Q: The target is shikimate kinase from a Clostridiaceae bacterium: MATGVKGTGNIILIGMPGSGKSTVGPLLARRTGKGFVDTDEIIRSAEGRDLSEIVRSEGHVRFLELQERIITSMGFRDHVIATGGGVVKSDGLMRFFRQIGTIIYLDEDPSTLEQRLAPGRRLARPEGQTFMAVYEDRKPLYFRYADHVIDCRGKTVDEIVTEITEILDDE

The starting binder is a nanobody: QVQLVESGGGLVQPRGSLRLSCAASGFTISDYSISWYRQAPGKEREMVSTIVVSIGLANYSDSVKGRFTISRDNAKNTVYLHMNSLKPEDTAVYYCNASGLPGDPWGQGTQVTVSS

Co-folded model of the target and the binder:
């Protein structure tokens, strides 16, 4: 059995789309000697469909149920796990993450986040909501579930990764 | 610079076996999900198998479950598709693809032909 009792060895990155989970994650994994995985890729692989297609055809509630079922069925050991922005809407999934590792919130300024998404390339958010409405809805949940919060404003990816590794070394 | 190269296709008899290779250069496969797709003449491209490389999580289309196995070799930066019990309907050009890379690159493909 992995260290599931304490959940040491995994690092779970949470935060809004555009917060850098997919750029911070791989570098952090290399620096800590861990693997890297993105939960959105796990879901896409399991379903054989793009996540936006799942949400469009089956709705946001169905997507959250599917996400929780797929991810909680997995055994992770010594991985940096980048998550979708909406994982915090699933208490069951967040309890699972807390059991298997340390949860780190990448906190970025919402105007910066929105600018990063302005090209429209990363639109895995619920339809009918503005970016700011989603941000305000999720922000209290990110703070509630995080073991550590990283203030990303004005920092490079390298600085963010260094800060995370320093926090983890102190544990 | 980023490149995926498929190989290992060929002509094979029914119930035969082949191993396809998807060799990556310019990036590390363990950061990505690697998928095999196929396209038969006159048909849409369809997913065959995918692997989340870092954790080895594999999935298969219903048409190939139990016959095909996807695997990876991180040291060689390569993903394989082991095809067993081949049928004429498996005849197609097979492509590999890395999800999450800019441009969503595709290789040129490798032809698999199962004689009828």
């Amino acid at each position: 059995m992995a260290t599931g009792v304490k959940g040491t060895g995994n690092i779970i990155l949470i935060g809004m789309p555009g917060s850098g989970k997919s750029t911070v994650g791989p570098l952090l994994a290399r620096r800590t000697g861990k693997g890297f995985v993105d939960t959105d890729e796990i879901i896409r692989s399991a379903e054989g469909r793009d996540l936006s297609e799942i949400v469009r055809s089956e709705g946001h509630v169905r997507f959250l149920e599917l996400q929780e079922r797929i991810i909680t069925s997995m055994g992770f050991r010594d991985h940096v796990i980048a998550t979708g922005g909406g994982v915090v809407k699933s208490d069951g999934l967040m309890r699972f993450f807390r059991q298997i590792g340390t949860i780190i919130y990448l906190d970025e300024d919402p105007s910066t986040l929105e600018q990063r998404l302005a090209p429209g390339r990363r639109l895995a958010r619920p339809e009918g909501q503005t970016f700011m409405a989603v941000y305000e809805d999720r922000k209290p949940l990110y703070f509630r579930y995080a073991d550590h919060v990283i203030d990303c404003r004005g920092k490079t990816v390298d600085e963010i990764v260094t800060e995370i590794t320093e926090i983890l070394d102190d544990e | 610079q980023v490149q995926l190269v498929e190989s290992g296709g060929g002509l094979v008899q029914p119930r035969g076996s082949l191993r396809l290779s998807c060799a990556a250069s310019g990036f590390t496969i363990s950061d990505y999900s690697i998928s095999w797709y196929r396209q038969a003449p006159g048909k849409e491209r369809e997913m065959v198998s995918t692997i989340v490389v870092s954790i080895g999580l594999a999935n298969y289309s219903d048409s190939v479950k139990g016959r095909f196995t996807i695997s990876r070799d991180n040291a060689k930066n390569t993903v394989y598709l082991h095809m067993n019990s081949l049928k004429p309907e498996d005849t197609a050009v097979y492509y590999c693809n890395a999800s999450g890379l800019p441009g969503d690159p595709w290789g040129q493909g490798t032809q698999v032909t199962v004689s009828s």

Where is the site?

A: It spans the target's helical residues P26, A29, R30, E41, I42 and R44 to A46, strand residues G35 to D38 and H79, and loop residues K34, G48 and M74. Numbering runs sequentially along each chain, without an antibody scheme. All structures and effects here come from computational predictions, not measurements.

Q: The first step is V52→L in the binder's CDR2. The starting design has no reliable pose, so V52 has no contacts to name. Should I expect a boost in binding?

A: No, expect a decline. The pose remains uncertain with leucine, so contacts cannot explain why. The starting design stays.

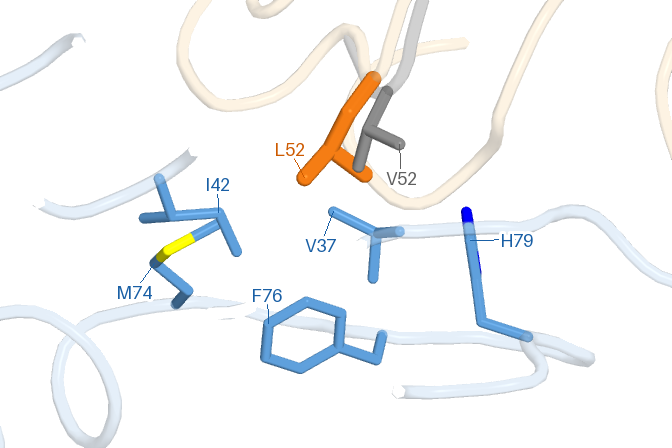
V52→L near target V37, I42 and M74, with the old binder laid onto the new pose, the old side chain gray, the new one orange and target residues blue. Only one of the repeated predictions is pictured each time, with dashes for its possible hydrogen bonds; a bond that most other predictions lack is treated as absent in the text.

Q: S30 in CDR1 likewise has no known partners. If the S30→M variant were made, would it lose grip?

A: Yes, its predicted grip would loosen. There is still no dependable pose to suggest a reason, and S30 is kept.

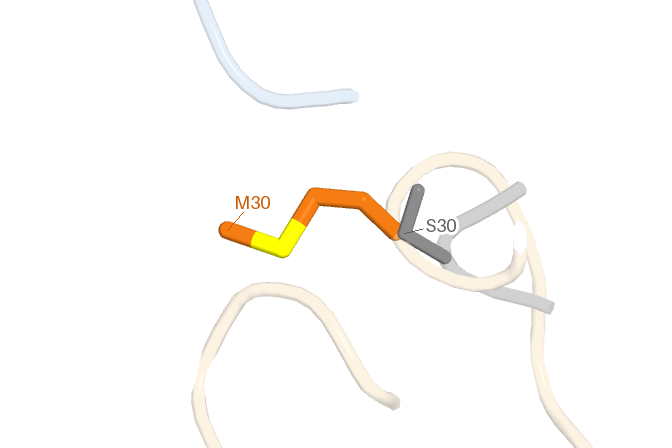
S30→M, with no target residue near enough to draw.

Q: L101 in CDR3 cannot be placed against the target either. Is binding preserved, improved or reduced following L101→A?

A: Improved, by prediction. A101 makes no consistent contact with the target, so the benefit may be indirect, perhaps through how the loop settles with a smaller side chain. This becomes the best design so far.

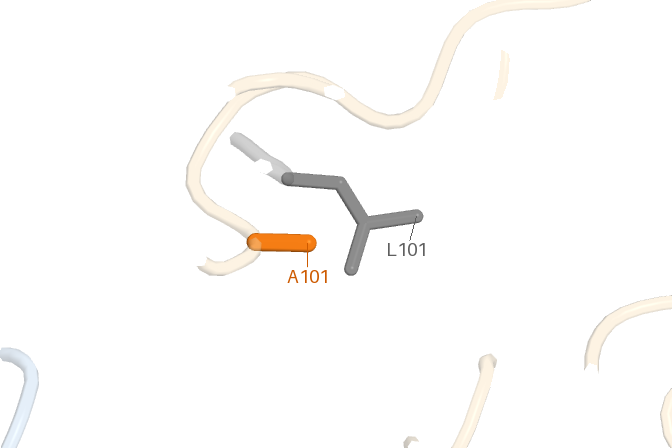
L101→A, with no target residue close enough to show.

Q: In that design, D31 of CDR1 rests against target P26 and forms a salt bridge with R30. Should I expect D31→F to boost binding?

A: Yes, a boost is likely. F31 lies against target P26, A29, R30 and F36, while binder I55 loses contact with M74. Covering this largely nonpolar patch, which includes the hydrocarbon stem of R30, seems worth more than the salt bridge. F31 is carried forward.

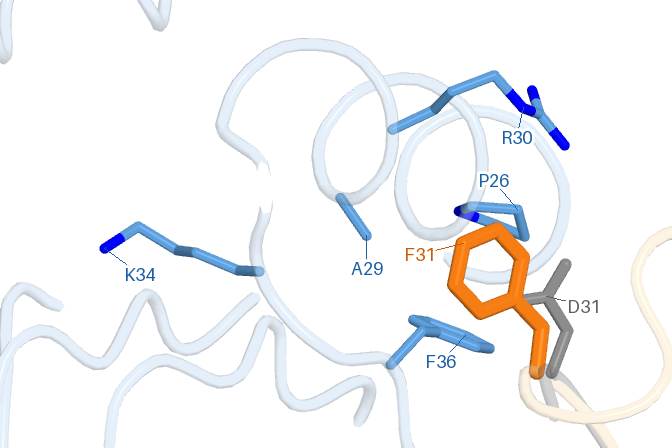
D31→F beside target P26, A29, R30 and F36.

Q: S99 in CDR3 hydrogen-bonds to target E41. Would the S99→R variant lose grip?

A: No, its modelled grip would tighten. R99 lies along target E41 and R44. Elsewhere, binder S54 gains a hydrogen bond to the backbone of target F36, and I55 leaves H79. A long, positive side chain plausibly suits the acidic E41 enough to offset the like charge of R44. R99 joins the design.

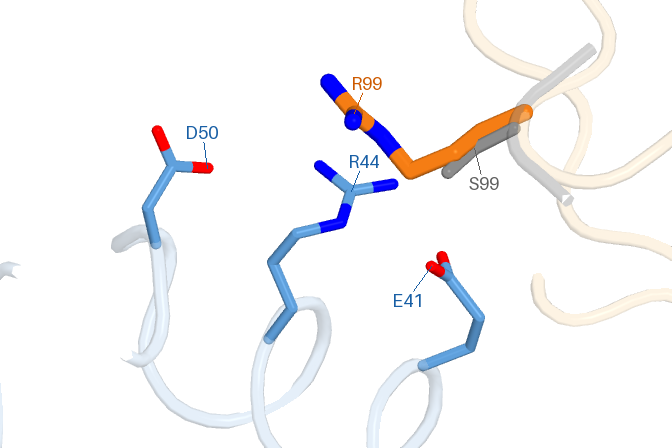
S99→R with target E41, R44 and D50.

Q: With R99 now against target E41 and R44, is binding preserved, improved or reduced following R99→W?

A: Sharply reduced, in the prediction. W99 touches only E41. Removing the repulsion with R44 does not rescue it, probably because a rigid, neutral ring offers neither arginine's flexible reach nor its attraction to E41. Arginine stays.

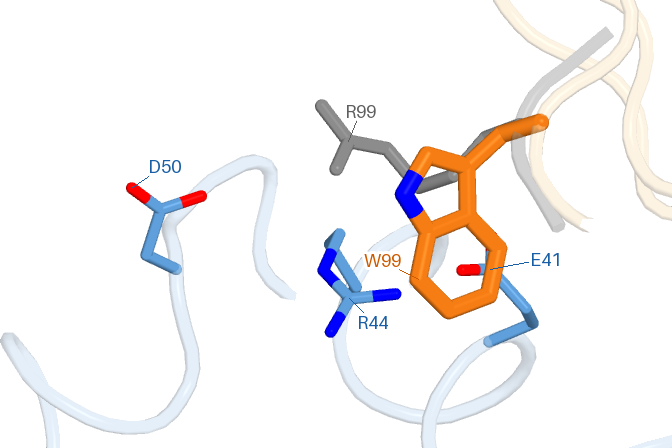
R99→W with target E41, R44 and D50.

Q: Binder F31 currently covers target P26, A29, R30, G35 and F36. Should I expect F31→M to boost binding?

A: No, expect a decline. M31 keeps those partners except G35. Binder S33 gains contact with E41 and I55 with V37, but S54 loses its bond to the F36 backbone. A flat ring may fill the patch better than a flexible chain and help position CDR2. F31 remains.

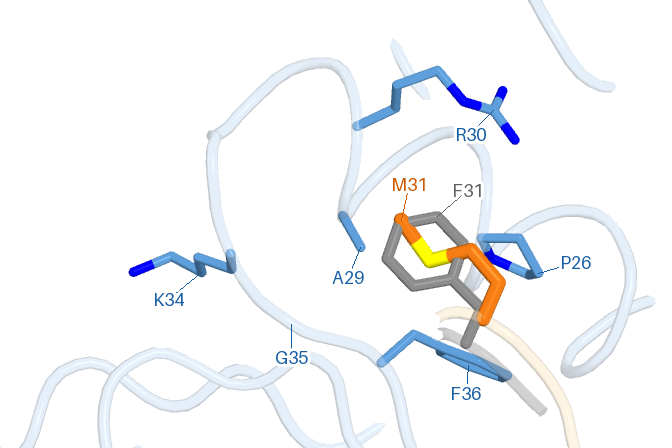
F31→M among target P26, A29, R30, G35 and F36.

Q: L57 in CDR2 sits against target I42. Would the L57→F variant lose grip?

A: Yes, its computed grip would loosen. F57 leaves I42 for S45, A46 and M74, and binder I55 regains H79. The ring touches more, yet leucine's fit against the hydrophobic I42 appears more valuable. L57 is retained.

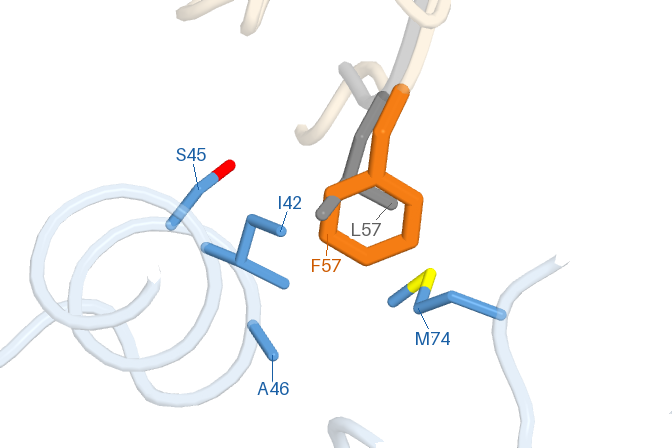
L57→F near target I42, S45, A46 and M74.

Q: G100 in CDR3 has no lasting contact with the target. Is binding preserved, improved or reduced following G100→N?

A: The prediction is improved binding. N100 settles against target E41, while R99 stops packing on that residue. A compact polar amide probably suits this acidic surface, and replacing glycine may also steady the loop. This is now the best design so far.

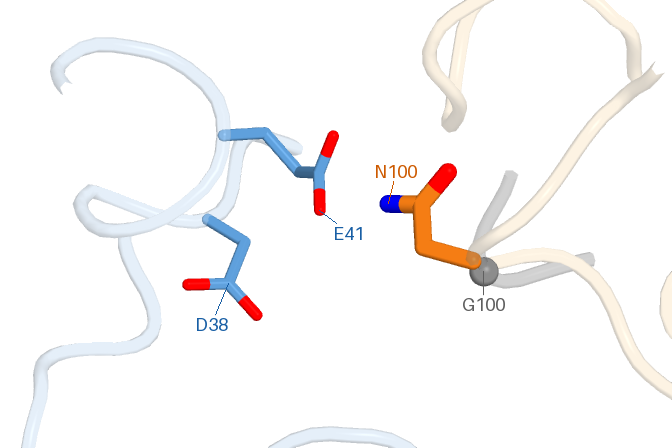
G100→N beside target D38 and E41.

Q: S54 in CDR2 hydrogen-bonds to target H79 and the backbone of F36. Should I expect S54→N to boost binding?

A: No, a decline is expected. N54 keeps the bond to H79 but loses the one to F36, with nothing in return. Its longer side chain may not fit the spacing that serine bridges. S54 stays.

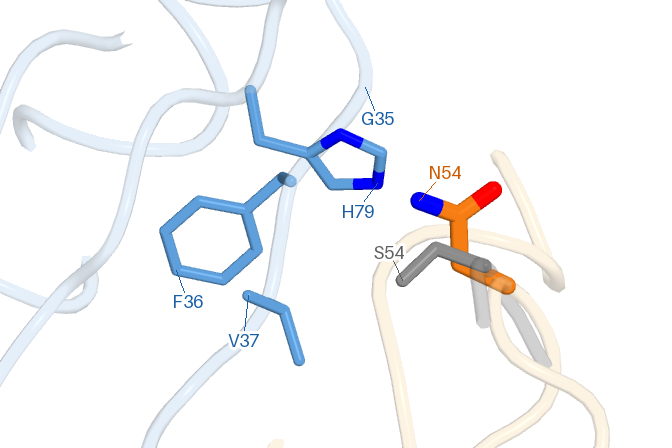
S54→N with target F36, V37 and H79.

Q: Starting again from S54 and those same bonds, would the S54→T variant lose grip?

A: No, its predicted grip stays about the same. T54 also keeps the H79 bond and gives up the F36 bond, but it nestles against target V37 and H79. That packing, probably helped by the extra methyl group, may make up the loss. With no clear gain, serine is kept.

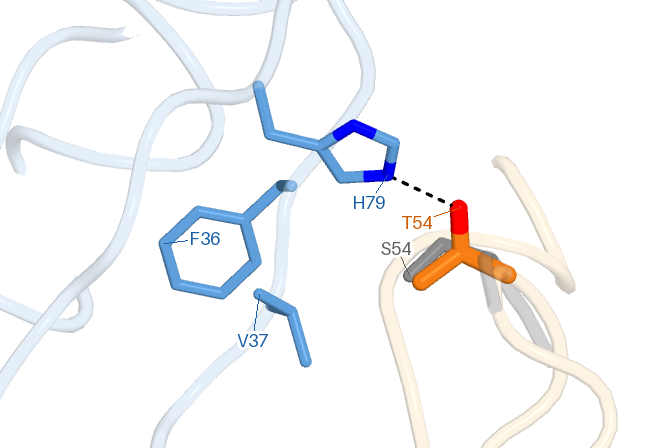
T54 in place of serine (S54→T), with target F36, V37 and H79.

Q: Binder N100 rests on target E41. Is binding preserved, improved or reduced following N100→M?

A: Greatly reduced, as modelled. M100 finds no stable partner, and binder V52 loses E41, although R99 packs on it again. A long, nonpolar side chain seems ill suited to this charged spot and may disturb its neighbors. N100 is retained.

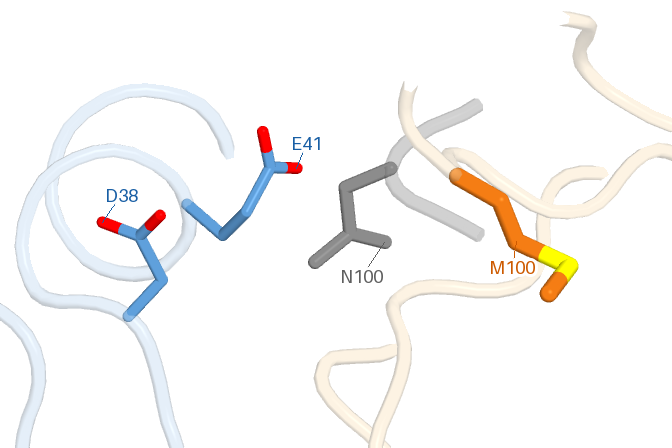
N100→M near target D38 and E41.

Q: In the best design so far, R99 forms a salt bridge with target E41 and lies against the like-charged R44. Should I expect the reversion R99→S to boost binding?

A: No, expect a decline. S99 hydrogen-bonds to R44, but the salt bridge is gone, binder V52 loses E41, and L57 no longer packs on S45. As with tryptophan, this suggests that arginine's reach and charge outweigh the nearby repulsion. R99 stays.

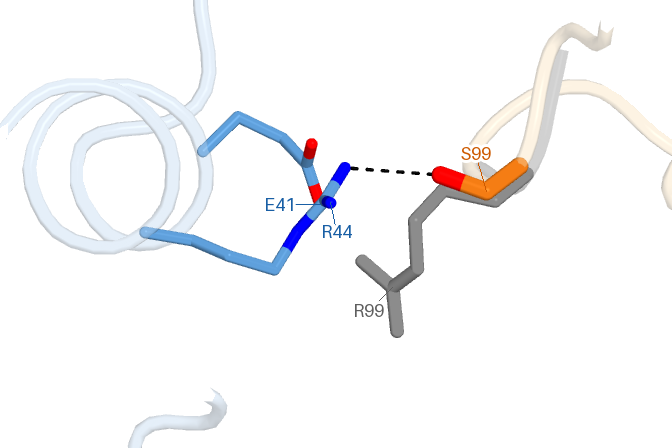
R99→S with target E41 and R44.

Q: F31 still covers target P26, A29, R30, G35 and F36. With N100 now present, would the F31→M variant lose grip?

A: Yes, its modelled grip would loosen again. M31 misses G35, and S54 loses the F36 backbone bond. Binder I55 picks up V37, while V52 loses E41. The repeat supports the idea that the ring helps seat CDR2, and F31 is kept.

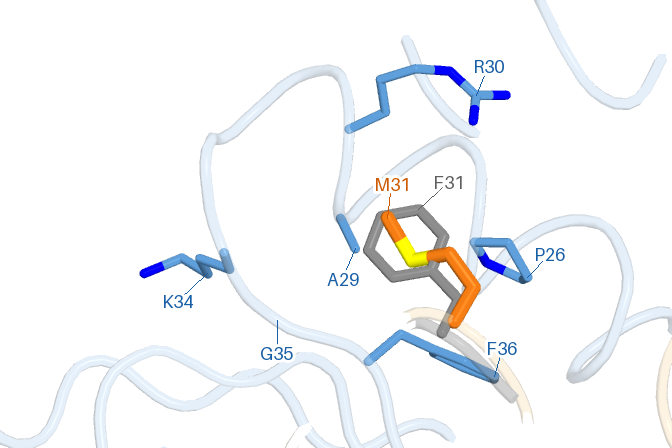
F31→M beside target P26, A29, R30, G35 and F36.

Q: N59 in CDR2 touches target S45 and hydrogen-bonds to its backbone. Is binding preserved, improved or reduced following N59→H?

A: Roughly preserved, by prediction. H59 keeps both interactions and also reaches G48. Either side chain can apparently supply the backbone bond, and the added contact seems to bring little. N59 remains.

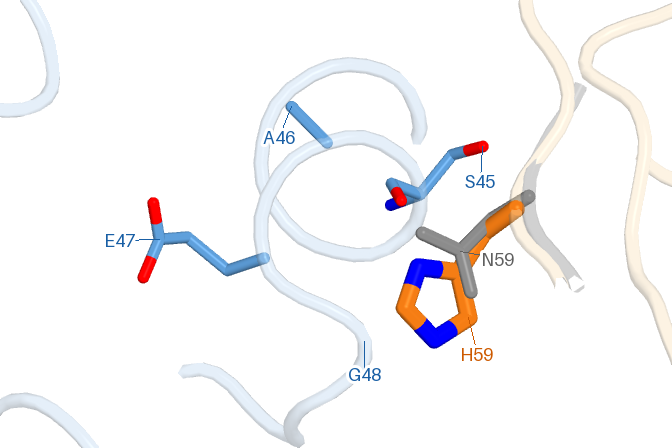
N59→H with target S45, A46 and G48.

Q: Which design is best overall?

A: The one carrying D31→F/S99→R/G100→N/L101→A, which has a confidently modelled interface and is predicted to bind far better than the start: QVQLVESGGGLVQPRGSLRLSCAASGFTISFYSISWYRQAPGKEREMVSTIVVSIGLANYSDSVKGRFTISRDNAKNTVYLHMNSLKPEDTAVYYCNARNAPGDPWGQGTQVTVSS

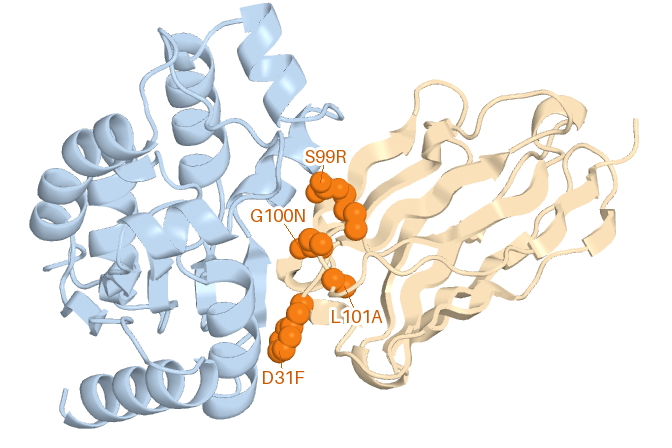
The whole final complex, with the target pale blue, the binder pale orange and the side chains that differ from the start as orange spheres.

Q: What does this target want from a binder?

A: The predictions favor an aromatic ring at binder position 31, covering target P26, A29, R30, G35 and F36. Around target E41 they favor polar partners: arginine at 99 for a salt bridge and asparagine at 100. Alanine is preferred to leucine at 101, though it has no steady contact.

In CDR2 they favor a small hydroxyl side chain at 54, serine or threonine, bonding to target H79. Leucine suits 57, joining binder V52 and I55 against target I42, and asparagine or histidine at 59 can bond to the S45 backbone. Binder T28 and S33 add hydrogen bonds to target R30 and E41, and T50 touches S45, but these positions are untested.

The predictions argue most strongly against tryptophan at 99 and methionine at 100, both large, hydrophobic side chains on a charged surface. They also disfavor serine at 99, aspartate or methionine at 31, asparagine at 54 and phenylalanine at 57.